# Mutating a minibinder against a Bacillaceae GTP pyrophosphokinase

Target, GTP pyrophosphokinase (possibly a single domain): MEMVEKAIEFAAKAHEGQYRKASDLPYIVHPYAVAMMLLKEGCRKEVVAAALLHDTVEDTAVTNEEIKAEFGSNVARIVEACTEPPKNVRWEGRKQHTIERLKTAEEEICMLICADKLHNLKTIHEELRKSGESVWNAFSRGKEKQEWYYRKIAETIALHHSFPLLEQLQSEIKQVFGVIRT

Starting binder, 67 residues: DDDDDDDEALVKAFRGMKGASESEKLAFILKASYRQVIRYQRANKNGGSSADDLFARIVSFLRALRQ

Predicted structure:
């Protein structure tokens, strides 16, 4: 109870003034959605708190040491596992770093990253319905690199894990990018 | 005003959840506090300019739930 309430307050402060891409939605909408998905899947409170915090180090001035001081080593470890390399690293390098870490990531981390990607892909899917293929103009690498990344995330997790959120992500990938024939 | 009445009702509903599981209480807290985000967005679209309100709205609501 207290941990998740603290995480809400901490994330709200950290993301103050930030908005979703090309939107007037406060950024905290995304951490809330990810946390709600994980709670619905029965994740323990440390994972739910980490979901609320998962972009604070990546997208704000918050440090992992601050997360550790406020929430303990377990929450800080999960947030660190979800944090990409700095934005001065090329897009491809940042995404490949995430893929590499997923090969050996524990189930709870894989569930968080899966929920994170599922929320983002559902947002893209809604925009695709409303505005068609112009949604891809918001992405510097375009549709093909986005498709590669989503598919690579899902297939890498599937090598060692199985859980309902993964099935939902796989289904959403098919709806947005189509079925691959081999 | 209508928002304040809704918050009072949510606080009452939460206090009535003494027998609920921790998971059910956490789900309620997440959903109920998220309403503050939606209200903030609505207020800003309607010409309100309140740069510090979202954090304050969330903290105030969470405090009310704890009392």

The target site combines a hydrophobic helical surface (V4, I8, V29, Y32, A35, M36, L39, L52), nearby charged residues (E5, E9, K13) and a loop carrying D24, L25 and P26. The starting binder lays helix 2 across the hydrophobic surface and toward the loop, while helix 3 meets target E9, A12 and K13.

All structures and binding effects here are computed and have not been tested experimentally. Every mutation is in the binder and is made on the best design so far.

## Step 1: Y34->E

Y34->E is predicted to be highly detrimental to binding relative to the starting design. Binder Y34, in helix 2, rests against target V29, Y32 and M36; with glutamate, the binder cannot be placed reliably. A charge in place of an aromatic ring probably suits this nonpolar patch poorly. Y34 stays.

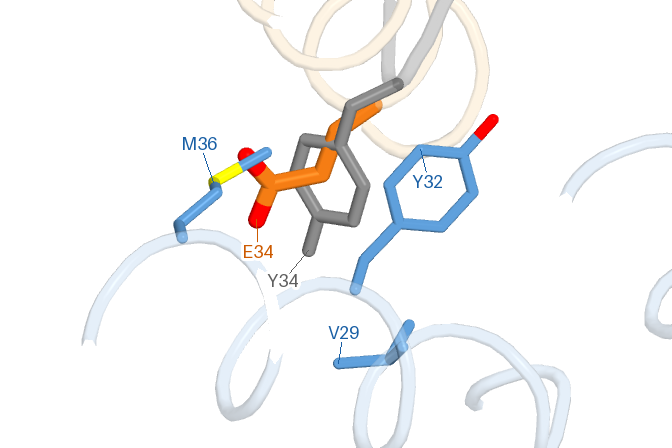
Y34->E overlaid on the earlier pose, with the old side chain gray, the new one orange and target V29, Y32 and M36 blue. Here and below, any dashes link polar atoms that lie close in one sampled model; a bond that most other predictions lack is treated as absent in the text.

## Step 2: D52->T

The predicted verdict on D52->T is that binding holds about steady. Binder D52, in helix 3, only grazes target E16, and threonine finds no consistent partner. Binder V37 loses target P26, and binder R66 stops packing against target E5. Position 52 seems too peripheral for its charge to matter much, and the mutation is not kept.

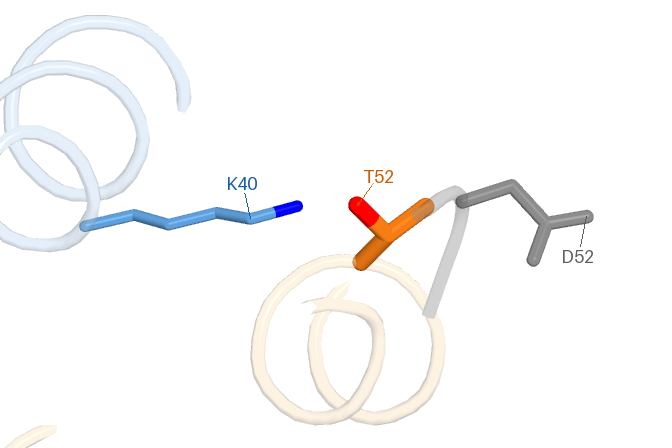
D52->T near target K40, with the old binder overlaid on the new pose.

## Step 3: Q41->F

Q41->F renders the binder less potent in the prediction. Binder Q41, in helix 2, hydrogen-bonds to target D24 and leans on L25. Phenylalanine instead meets target L39 and K40 in a different pose. Its ring cannot supply that hydrogen bond, which may help hold the binder at the loop. Q41 stays.

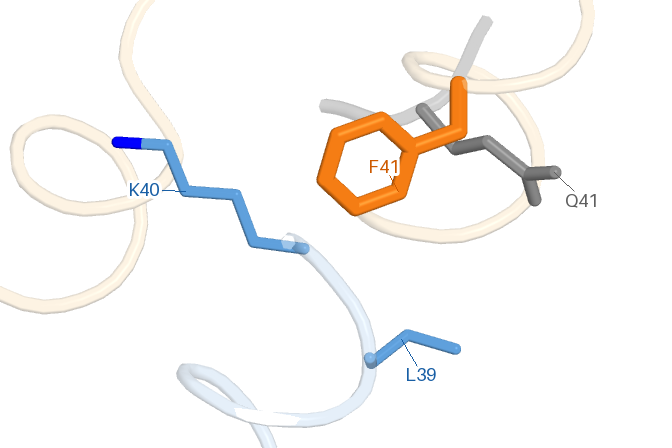
Q41->F with target L39 and K40, the old binder overlaid on the new pose.

## Step 4: S23->L

The expected effect of S23->L is that binding gets neither stronger nor weaker. Binder S23, in helix 2, brushes target L39, whereas leucine lies against target A12, K13 and E16 with the binder repositioned. The new contacts belong to another arrangement with no evident advantage, so S23 remains.

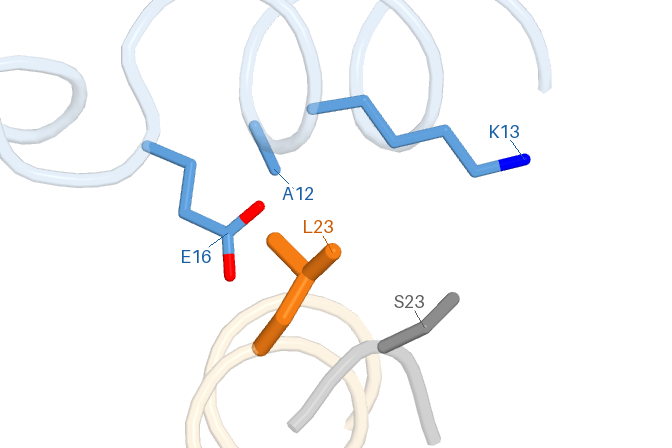
S23->L with target A12, K13 and E16, the old binder overlaid on the new pose.

## Step 5: V37->A and F55->Y

Together, V37->A and F55->Y are predicted to be beneficial for binding. In helix 2, binder V37 presses on target P26, I28 and Y32, while alanine only skims P26, I28 and V29. In helix 3, tyrosine keeps the contacts of F55 with target A12 and K13 and adds E9.

Elsewhere, binder E22 gains target M1, binder L30 trades target Y32 for L39, and binder Y40 leaves target P26. Binder S33 now packs against target Y32 instead of hydrogen-bonding to it. Alanine may relieve crowding, and the tyrosine hydroxyl may suit its polar surroundings, but neither mutation can be credited alone. Both are carried forward.

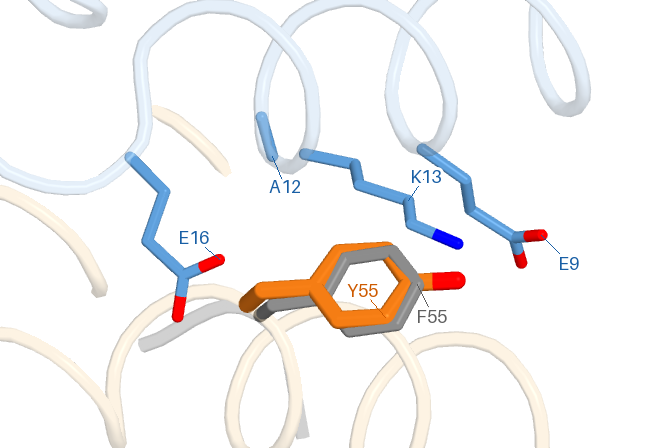
F55->Y with target E9, A12, K13 and E16.

## Step 6: K45->M and L54->F

For K45->M with L54->F, the computed verdict is worsened binding. Binder K45, in helix 2, lies against target D24, which methionine hardly reaches. In helix 3, position 54 moves from target P26 to A12 and I28 on becoming phenylalanine, and binder L30 loses target L39. The lost positive charge, the added bulk or both could be responsible. Neither is kept.

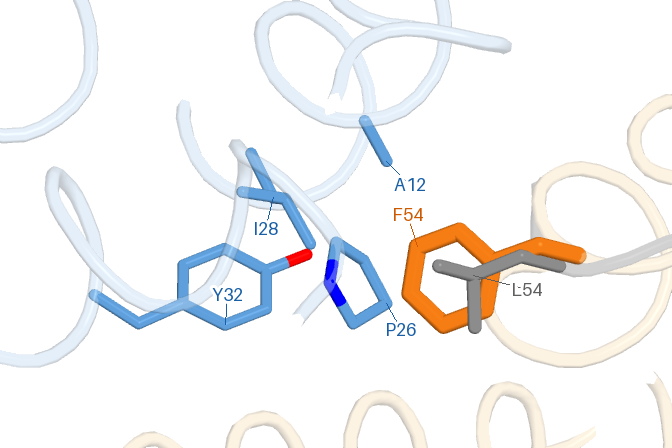
L54->F with target A12, P26, I28 and Y32.

## Step 7: S33->M

S33->M is predicted to make the binder far less potent. Binder S33, in helix 2, sits against target Y32, and methionine also reaches I8. However, binder I29 loses target E5, and binder L30 loses target L39 and L52. The longer side chain seems to act as a wedge, gaining contact at its neighbors' expense. S33 stays.

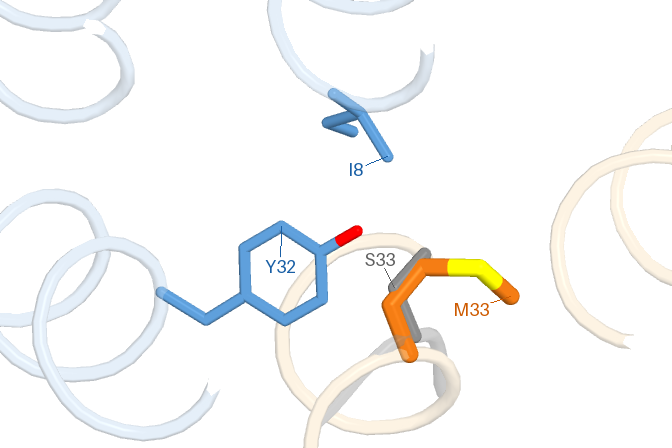
S33->M with target I8 and Y32.

## Step 8: A37->Y

The expected effect of A37->Y is weaker binding. Binder A37 lightly touches target P26, I28 and V29, but tyrosine ends up on target L39 in a changed pose. The original space probably cannot hold an aromatic ring, and A37 is retained.

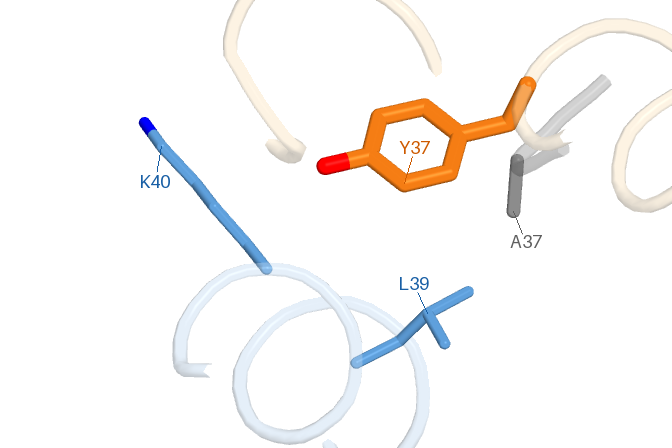
A37->Y with target L39 and K40, the old binder overlaid on the new pose.

## Step 9: F14->L

F14->L is expected to be very detrimental to binding, compared with the best design so far. Neither side chain at this helix 1 position touches the target consistently, and binder Y55 loses target E9. These contacts do not explain so large a drop; perhaps the ring supports the binder's own fold. F14 stays.

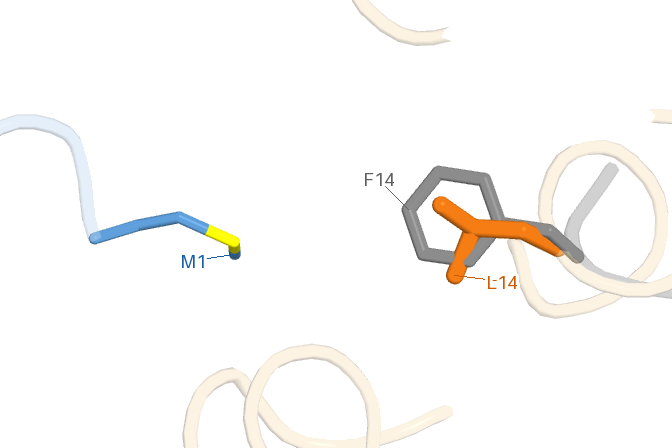
F14->L near target M1.

## Step 10: Q41->M

The modeled verdict on Q41->M is much worse binding. Binder Q41 now lies along target D24, L25 and P26, while the methionine variant has no dependable placement. Methionine is similar in size but, like phenylalanine, lacks a hydrogen-bond donor, suggesting that this loop prefers a polar partner. The mutation is dropped.

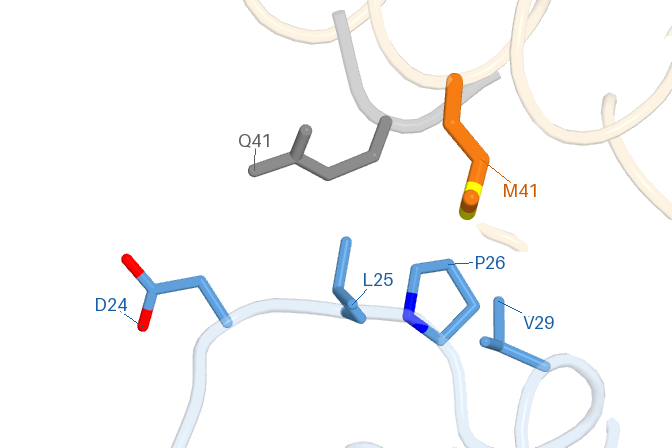
Q41->M with target D24, L25, P26 and V29.

## Step 11: I29->Y

I29->Y leaves the binder less potent, by prediction. Binder I29, in helix 2, packs against target E5. With tyrosine, the pose changes and this position has no stable contact. The larger ring may not fit where the compact, branched side chain does. I29 stays.

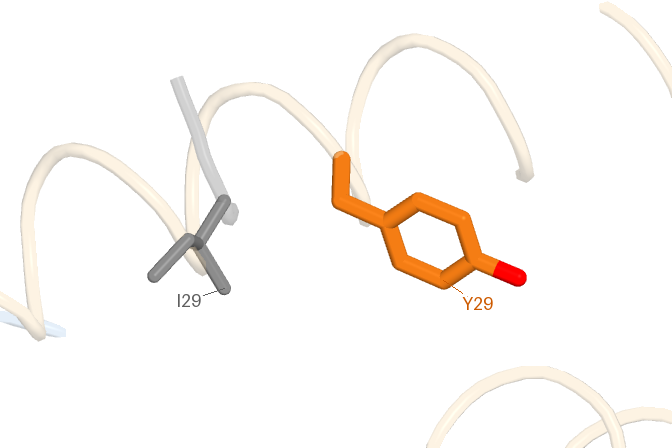
I29->Y with the old binder overlaid on the new pose and no target residue close enough to draw.

## Step 12: A37->L

With A37->L, binding is predicted to get weaker. The light contacts of binder A37 with target P26, I28 and V29 give way to leucine lying on M36 and L39, again in another pose. As with tyrosine, size is the probable cause, since even a nonpolar replacement displaces the binder. A37 stays.

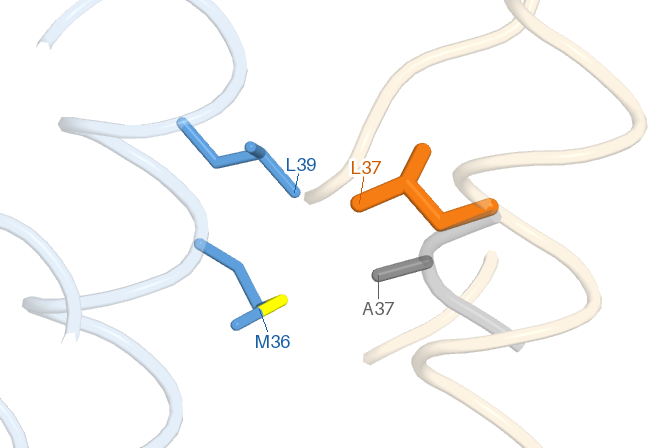
A37->L with target M36 and L39, the old binder overlaid on the new pose.

## Step 13: Q41->H

Q41->H is expected to be beneficial for binding relative to the best design so far. Where glutamine lies along target D24, L25 and P26, histidine packs against Y19 and P26 and hydrogen-bonds to the D24 backbone. Binder Y34 gains target A33, although binder Y55 loses target E9 and binder R66 loses a salt bridge to target E5.

Histidine offers a flat ring together with a hydrogen-bond donor. That combination plausibly suits the loop better than flexible glutamine or nonpolar phenylalanine and methionine. H41 is carried forward.

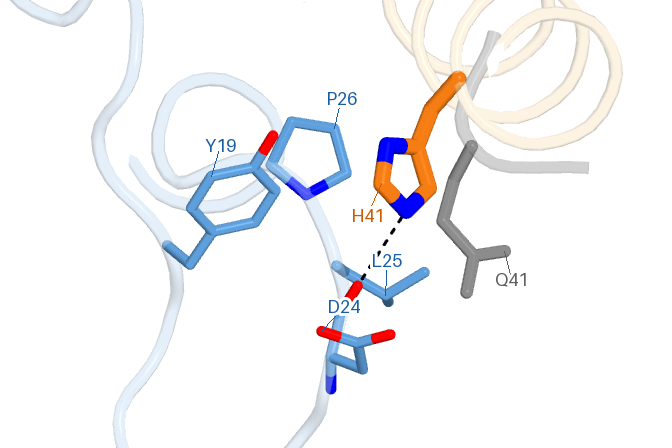
Q41->H with target Y19, D24, L25 and P26.

## Step 14: K45->T and D52->M

The predicted verdict on K45->T with D52->M is roughly unchanged binding. Binder K45 gives up its salt bridge to target D24, and binder D52 no longer sets a like charge near target E16. Neither replacement has a lasting contact. Binder D53 now approaches target E16, binder H41 swaps target Y19 for L25, and binder I38 loses target V29. The charge effects may cancel, or each may be small. The pair is not kept.

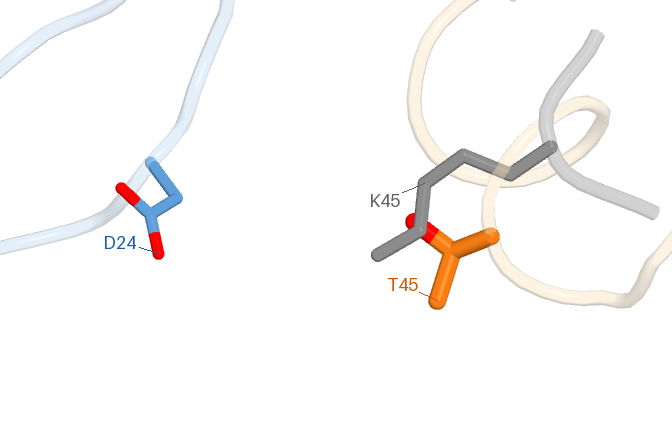
K45->T with target D24.

## Step 15: I38->N

I38->N renders the binder much less potent in the model. Binder I38, in helix 2, covers target L25 and V29, which asparagine scarcely touches. Binder H41 also loses target Y19, though binder R66 regains its salt bridge to target E5. A polar amide is probably a poor match for these aliphatic side chains. I38 stays.

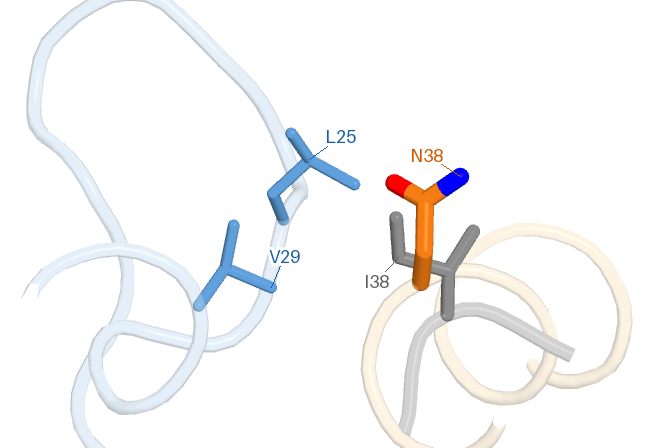
I38->N with target L25 and V29.

## Step 16: L62->A

The predicted effect of L62->A is stronger binding. At this helix 3 position, alanine meets target I8 and E9 just as leucine does. Binder F14 gains target M1, and binder I29 gains target I8. Binder H41 exchanges target Y19 for L25, while binder I38 leaves target L25 and V29. The smaller side chain may let the binder settle closer to the target's first helix. A62 is carried forward.

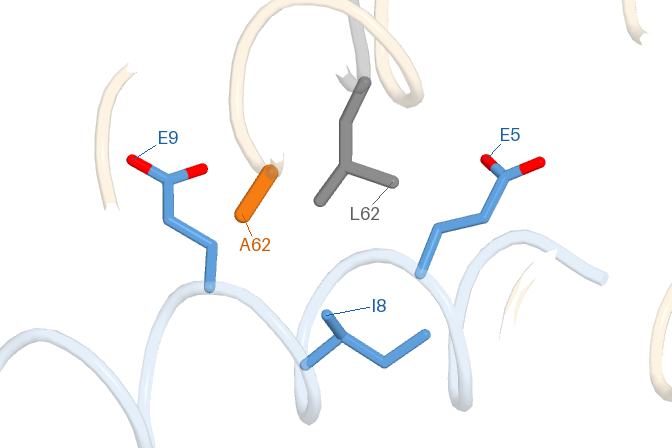
L62->A with target E5, I8 and E9.

## Step 17: A27->F

A27->F is computed to be about neutral for binding. Binder A27, in helix 2, just reaches target L39, whereas phenylalanine lies on M36 and L39; binder Y55 also gains target A12. There appears to be room for a ring here, but the extra contact brings no clear predicted benefit. A27 remains.

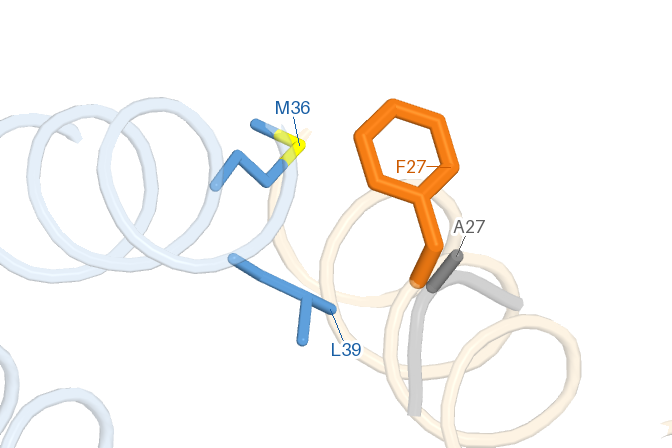
A27->F with target M36 and L39.

## The final design

The best design overall comes from step 16 and carries V37->A, Q41->H, F55->Y and L62->A. It is predicted to bind far better than the start, with a confidently modeled interface.

Final binder: DDDDDDDEALVKAFRGMKGASESEKLAFILKASYRQAIRYHRANKNGGSSADDLYARIVSFARALRQ

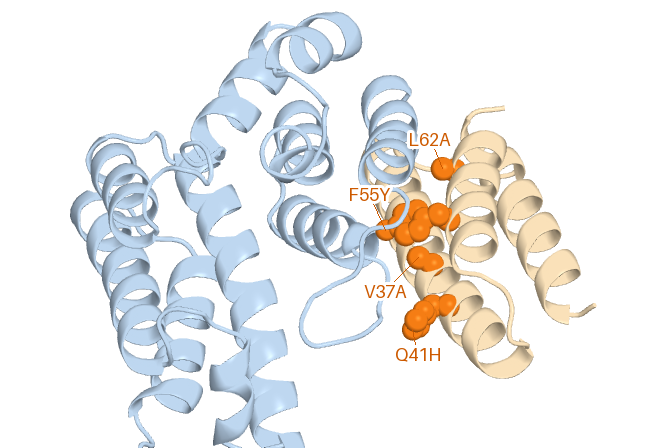
The final complex, with the target pale blue, the binder pale orange and side chains that differ from the start as orange spheres.

## What this target wants from a binder

The predictions favor a nonpolar center on helix 2. Binder L26 and L30 cover the surface formed by target V4, I8, A35, M36, L39 and L52, while binder I29 meets target E5 and I8. Aromatic Y34 lies on target V29, Y32, A33 and M36. Binder F14 and I38 also seem worth keeping, though the reason for I38 is less certain once it leaves the target in step 16.

At the target loop, the models prefer a side chain that can both pack and hydrogen-bond. In the final structure, binder H41 bonds to the side chain and backbone of target D24, and binder K45 forms a salt bridge with it. Binder Y55, introduced only as part of a pair, hydrogen-bonds to the backbone of target H15, Q18, Y27 and I28. Farther along helix 3, binder R63 and R66 offer positive charge to target E9.

Small residues are favored at binder positions 33, 37 and 62, where the helices appear to need a close approach. The predictions argue against extra bulk there, tyrosine at 29, a negative charge at 34, asparagine at 38 and nonpolar side chains at 41. The mutations tried at 23, 27 and 52 make little predicted difference, even when they add contacts.